# Editing a minibinder against a Halorubrum DUF7344 protein

The target is the DUF7344 domain-containing protein from Halorubrum.

Target sequence: MHTETQTASTETLLRAVADPERRAILRHLHATDSRAVGVDDLAEAIESRDRPTDDGQTAIELHHTHLPMLADAEVIEFDRERGAVAYRGDDRVETLLEFVSDRLE

Starting binder sequence: SFANLSPEERAQFDLYSIFNKMPAKKRRKANRILRRALKELGISPEQLRELKRKLEELAKEKGADKITVEEIERVVEEIIAEQ

Structure prediction before any mutation:
């Protein structure tokens, strides 16, 4: 259920979930018990599989590219000064993530 | 635009604000301690608020960037022992 009339366009939502790294971010945020997540903790969570720690490169990408795009799509709120993210959730995004996982991967 | 945060989530964001004033390596360690306190130790909302209060007091006394990882660990242990 949407509690707002704010609706990201279809293109904005599709663009937000098109990137595999943004999908990993969203899956992590969906699974987290707390809706408040530090960017450094998020970066550590999503970078742990495929590459060595690179002294904060993932956190830089989160700050400059990924988190702004997810905030524009209204699926998160991003406080740059605190370095913190709040997950809003969006049924359309969750359905899209499920579809991608089930049908395209 | 964090208007829908619970009191617990708001306390977490206030702690992030303190930690964000620290050098990056210390900040990451501080965030890990908080996460473990929330998930592994299961501290209550009241305990989280008390953690915030104690760390704010330390930040006022000596500066957030001067709080050590060991001090954060000790404050968490103290809060758990009090409850």
């Amino acid at each position: 259920m949407h509690t707002e009339t704010q609706t990201a366009s279809t293109e904005t939502l599709l663009r937000a979930v098109a990137d595999p790294e943004r999908r990993a971010i969203l899956r992590h945020l969906h699974a987290t018990d707390s809706r408040a997540v530090g960017v450094d903790d998020l970066a550590e969570a999503i970078e742990s599989r495929d590459r060595p720690t690179d002294d904060g490169q993932t956190a830089i990408e989160l700050h400059h590219t990924h988190l702004p795009m997810l905030a524009d799509a209204e699926v998160i709120e991003f406080d740059r000064e605190r370095g913190a993210v709040a997950y809003r959730g969006d049924d359309r995004v969750e359905t899209l993530l499920e579809f991608v996982s089930d049908r395209l991967e | 635009s964090f208007a829908n945060l619970s009191p617990e989530e708001r306390a977490q964001f206030d702690l992030y604000s303190i930690f964000n004033k620290m050098p990056a390596k210390k900040r990451r360690k501080a965030n890990r301690i908080l996460r473990r306190a929330l998930k592994e130790l299961g501290i209550s909302p009241e305990q989280l608020r008390e953690l915030k209060r104690k760390l704010e007091e330390l930040a006022k006394e000596k500066g957030a960037d001067k709080i050590t990882v060991e001090e954060i660990e000790r404050v968490v242990e103290e809060i758990i022992a009090e409850q």

All structures and outcomes described here are computed predictions, not laboratory measurements.

1. Would you expect Y16F to loosen this binder's hold on the target? Yes, the predicted hold loosens. Y16, in the binder's first helix, rests against target A36, V37 and G38 and hydrogen-bonds to the backbone of A36 and G38. Phenylalanine keeps the ring but lacks the hydroxyl, and this candidate cannot be placed reliably on the target. The hydroxyl probably helps anchor the starting design, which remains the best design so far.

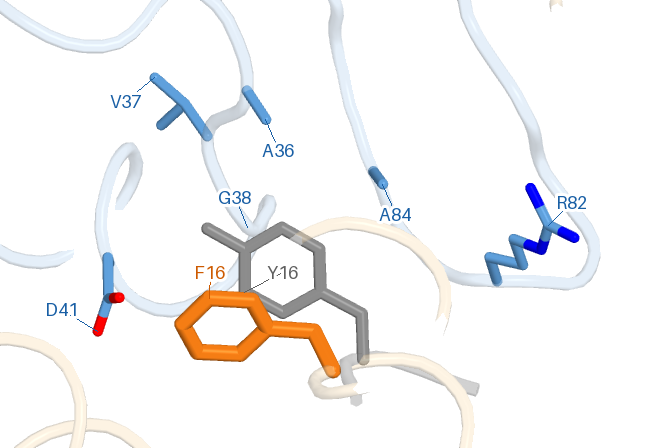
Y16F near target A36, V37 and G38, with the old side chain gray, the new one orange and target residues blue. Dashes in these pictures mark polar contacts in a single prediction; the description keeps to bonds found in a majority of the models.

2. Does L5Q affect how the binder binds the target? It seems to: predicted binding weakens. L5, in the binder's opening loop, only grazes target R35, yet with glutamine no dependable bound arrangement emerges. So light a contact does not explain the loss, though leucine may help position the loop. L5 stays.

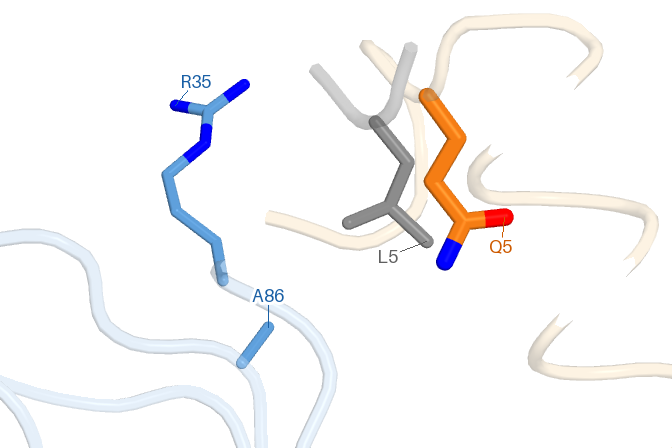
L5Q beside target R35 and A86.

3. Is binding to the target preserved in the E9W variant? No, it is predicted to fall. E9, in the binder's first helix, lies against target R35 and hydrogen-bonds to its backbone. Tryptophan leaves the binder's placement uncertain, plausibly because a bulky ring cannot replace the carboxylate as a hydrogen-bond acceptor. The edit is dropped.

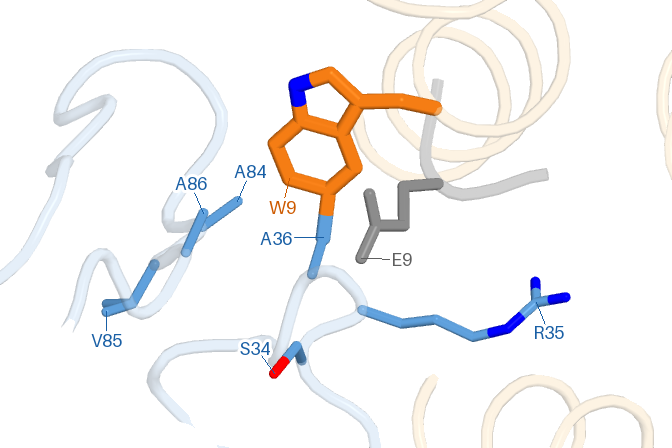
E9W near target S34, R35 and A36.

4. Briefly: F13D and binding? The edit impairs modelled binding and is discarded. F13, in the binder's first helix, sets its ring against target A36, R82 and A84, whereas the aspartate candidate finds no convincing fit. A short, charged side chain is probably a poor cover for those nonpolar alanines, even with an arginine nearby.

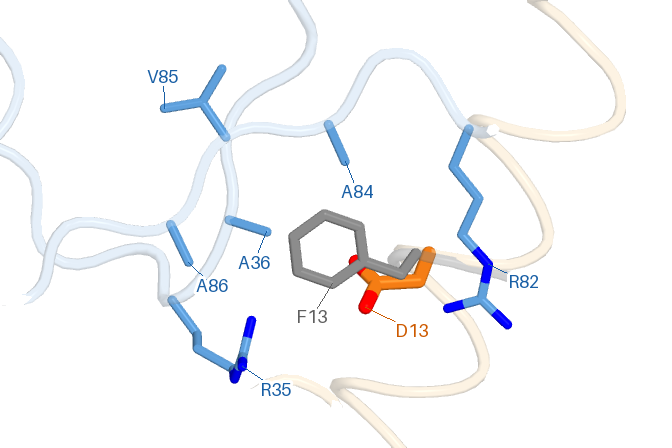
F13D among target A36, R82 and A84.

5. Would Y16L hurt the binder's grip on the target? Yes, it is expected to weaken binding. Leucine has neither the ring that covers target A36, V37 and G38 nor the hydroxyl that bonds to the backbone there, and no reliable complex results. Taken with Y16F, this suggests that nonpolar bulk alone is insufficient. The binder keeps Y16.

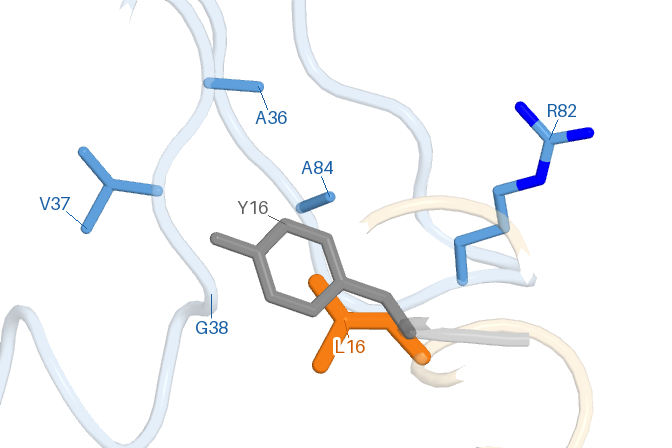
Y16L beside target A36, V37 and G38.

6. Does the Q12A variant hold on to the target more tightly? Seemingly not; its predicted grip loosens. Q12, in the binder's first helix, only brushes target S34 and A36, but with alanine the binder has no well-defined position. The contacts say little about why; a longer polar side chain may suit this target loop better. The edit is not kept.

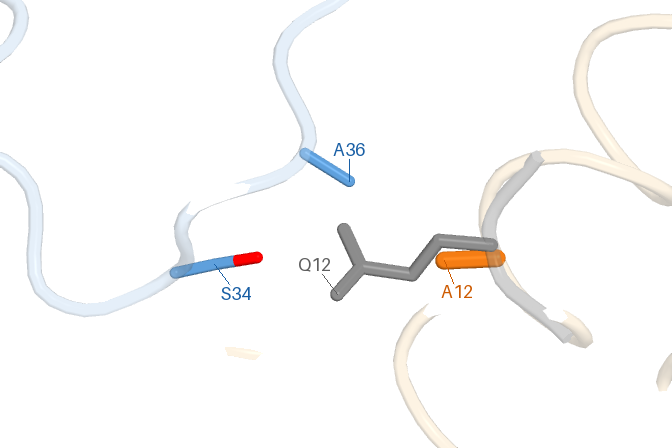
Q12A near target S34 and A36.

7. Would you expect N31D to loosen the binder's hold? Yes, the computed hold loosens. N31, in the binder's second helix, sits against target D41. Aspartate has nearly the same shape, but this candidate docks without confidence, perhaps because target D40 and D41 repel the added negative charge. N31 is retained.

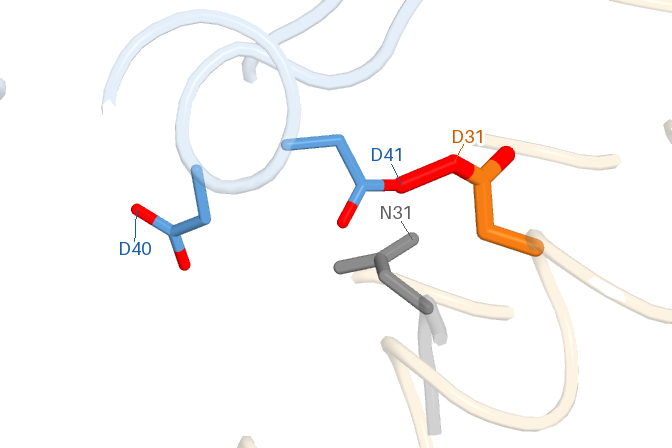
N31D beside target D40 and D41.

8. Does N31T affect how the binder binds? It doesn't appear to: predicted binding is about the same. Threonine meets target D41 as asparagine does, although binder E9 loses its hydrogen bond to the backbone of target R35. Another small, neutral, polar residue seems acceptable here. With no clear gain, the starting sequence is still the best design so far.

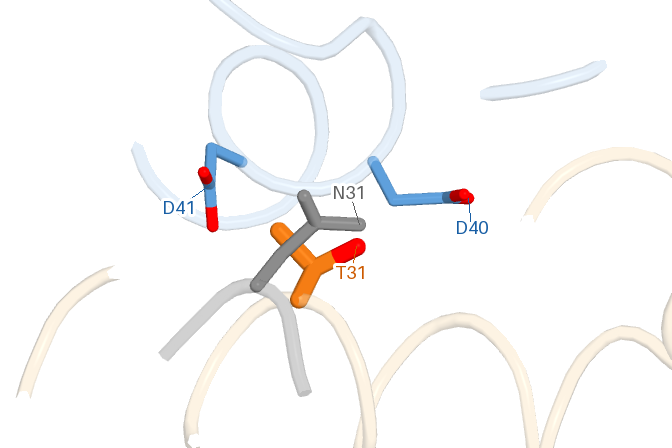
N31T beside target D40 and D41.

9. Is binding preserved when the binder carries R35N? Preserved and improved, according to the prediction. The binder's R35, in its second helix, skims target D41; asparagine instead skims target S34 as the binder shifts. Binder L5 now meets target E77, binder E9 forms a salt bridge with target R88, and binder N20 hydrogen-bonds to the backbone of target R82. Binder F2 lets go of target E77 and D79. The benefit probably comes from this reseating more than from asparagine's own contact. This candidate becomes the best design so far.

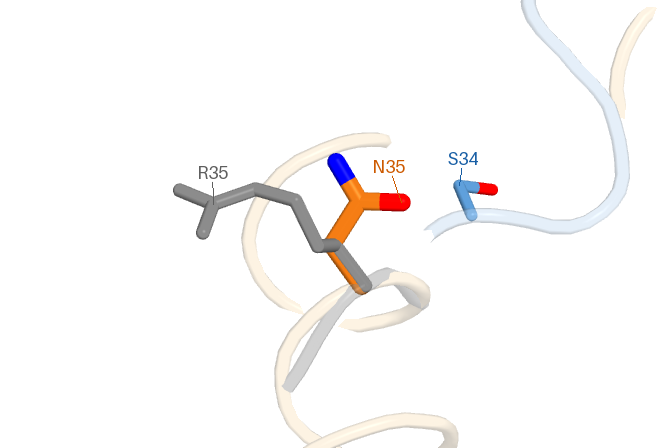
Binder edit R35N near target S34.

10. Briefly: S17G and binding? Predicted binding improves greatly. S17, in the binder's first helix, presses on target R82, which glycine scarcely reaches. Binder N20 moves its hydrogen bond from the backbone of target R82 to that of E81. A hydrogen bond from binder Q12 to target S34 and a salt bridge from binder R28 to target E44 are lost. Glycine usually costs helix stability, so the gain may reflect relieved crowding against the target loop. S17G joins R35N in the best design so far.

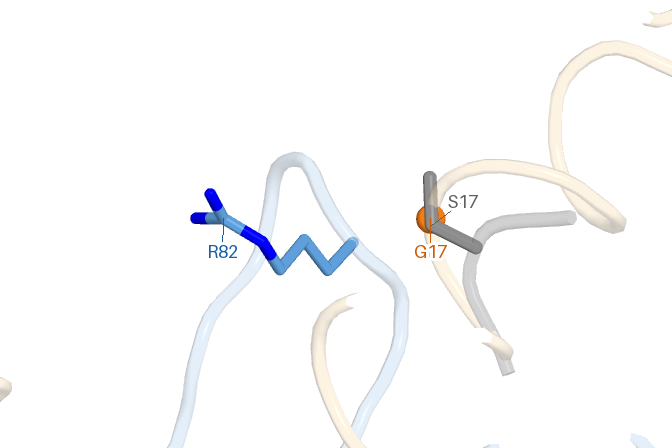
S17G beside target R82.

11. Would F13E hurt the binder's grip? Yes, it is predicted to weaken binding severely. In the best design so far, binder F13 covers target A36, D79, A84, V85 and A86; with glutamate, no trustworthy placement is found. As with F13D, the likely cost is exchanging a ring for a charge on a largely nonpolar patch, here bordered by acidic D79. F13 stays.

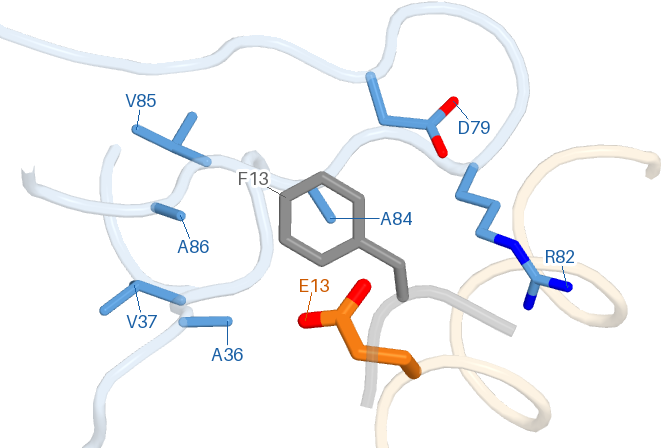
F13E among target A36, D79, A84, V85 and A86.

12. Does the G17L variant hold on more tightly? Seemingly not; its modelled grip loosens sharply. Binder G17 lies just within reach of target R82, but the leucine candidate adopts a different arrangement, with L17 against target A18 and V100. Leucine probably cannot fit at the original site, consistent with glycine outperforming serine. G17 is kept.

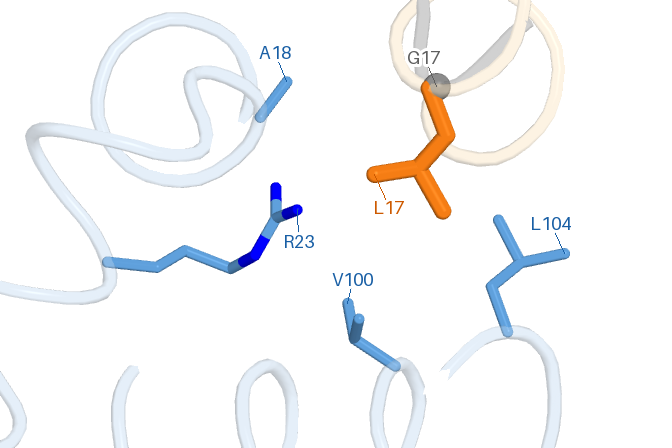
G17L with target A18, R23, V100 and L104.

13. Would you expect Q12K to loosen the binder's hold? Yes, the predicted hold is far looser. Binder Q12 now rests on target A36 and hydrogen-bonds to its backbone, while lysine merely grazes S34 and A36. The binder shifts: its F2 gains contact with target E77, D79 and V85, but its N4, L5 and E9 lose contacts with target R88, E77 and R35, respectively. The missing hydrogen bond and a positive charge near target R35 may both contribute. The edit is dropped.

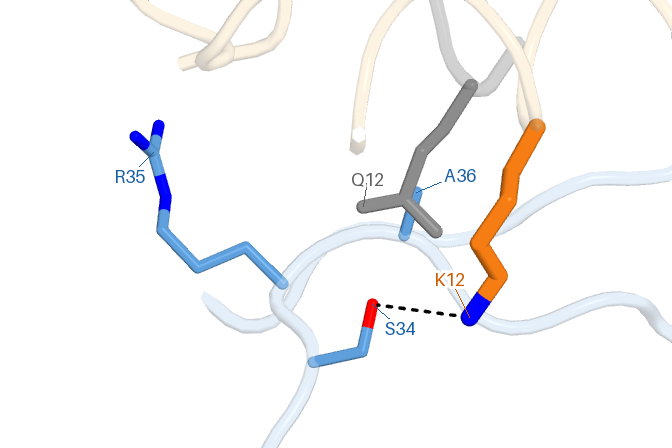
Q12K near target S34, R35 and A36.

14. Does N31K affect how the binder binds? It seems to: computed binding weakens greatly. Binder N31 now only brushes target D40 and D41, and lysine brushes those and G38, forming no salt bridge despite its opposite charge. These faint contacts do not account for so large a loss. The binder keeps N31.

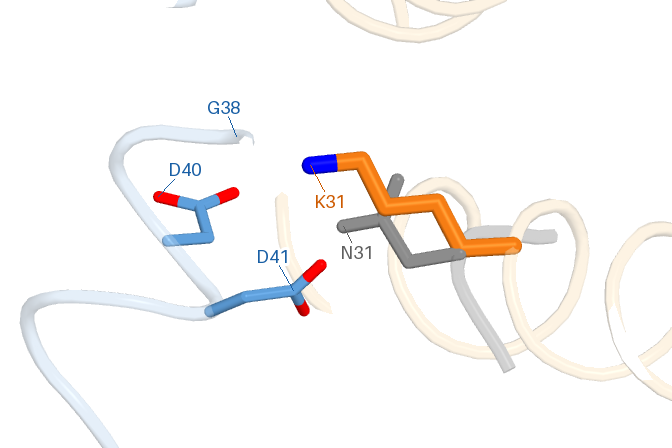
N31K near target G38, D40 and D41.

15. Is binding preserved in the L5H variant? No, predicted binding is much reduced. Binder L5 leans on target E77, and histidine hydrogen-bonds to it instead. Binder Q12, F13 and R32 gain contacts with target S34, R82 and E44, respectively, while binder N4 loses its backbone hydrogen bond with target R88. The contacts alone leave the drop unexplained, but leucine's seating of the opening loop may outweigh the additions. L5 stays.

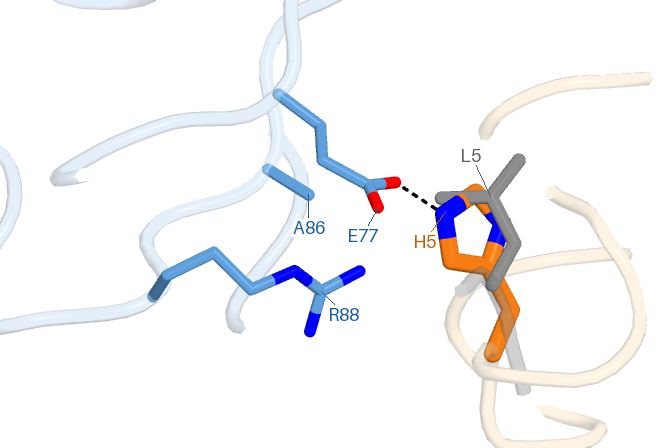
L5H near target E77, A86 and R88.

16. Briefly: Q12E and binding? The edit improves predicted binding and is kept. Glutamate preserves glutamine's contact with target A36 and the hydrogen bond to its backbone, and also lies against target R35, forming a salt bridge. Binder F2 and E8 gain contacts with target R82 and R35, respectively. Given the losses with alanine and lysine, this position appears to reward a hydrogen-bond acceptor, especially a negatively charged one.

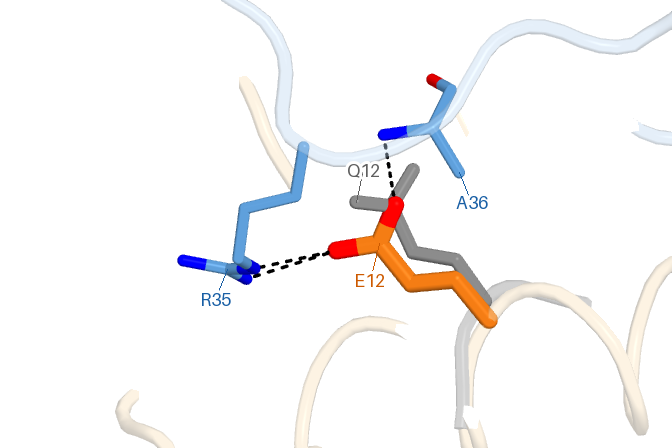
Q12E beside target R35 and A36.

The best design overall is Q12E/S17G/R35N, which has a confidently modelled interface and is predicted to bind far better than the start.

Final binder sequence: SFANLSPEERAEFDLYGIFNKMPAKKRRKANRILNRALKELGISPEQLRELKRKLEELAKEKGADKITVEEIERVVEEIIAEQ

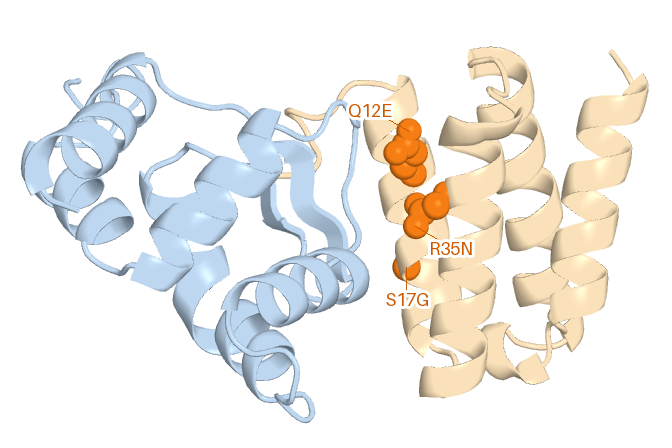
The final complex, with the target pale blue, the binder pale orange and the side chains that differ from the start as orange spheres.

The predictions favor a binder whose first helix spans the target's R35–G38 loop and D79–A86 segment. On that helix, they favor aromatic F13 over the nonpolar patch, tyrosine at 16 along the loop, and glycine at 17, apparently to leave room for target R82. Acidic binder residues E9, E12 and D14 pair with target R88, R35 and R82, respectively, while binder N20 bonds to the backbone of target E81. Outside that helix, the favored binder has leucine at 5 against target E77, a small neutral polar residue at 31, R27 paired with target D40, and asparagine at 35, which ends up hydrogen-bonded to target D41. The roles of D14, N20 and R27 rest on modelled contacts alone.

In the binder, the predictions disfavor acids at 13, phenylalanine or leucine at 16, bulk at 17, tryptophan at 9, alanine or lysine at 12, polar replacements at 5, and either aspartate or lysine at 31.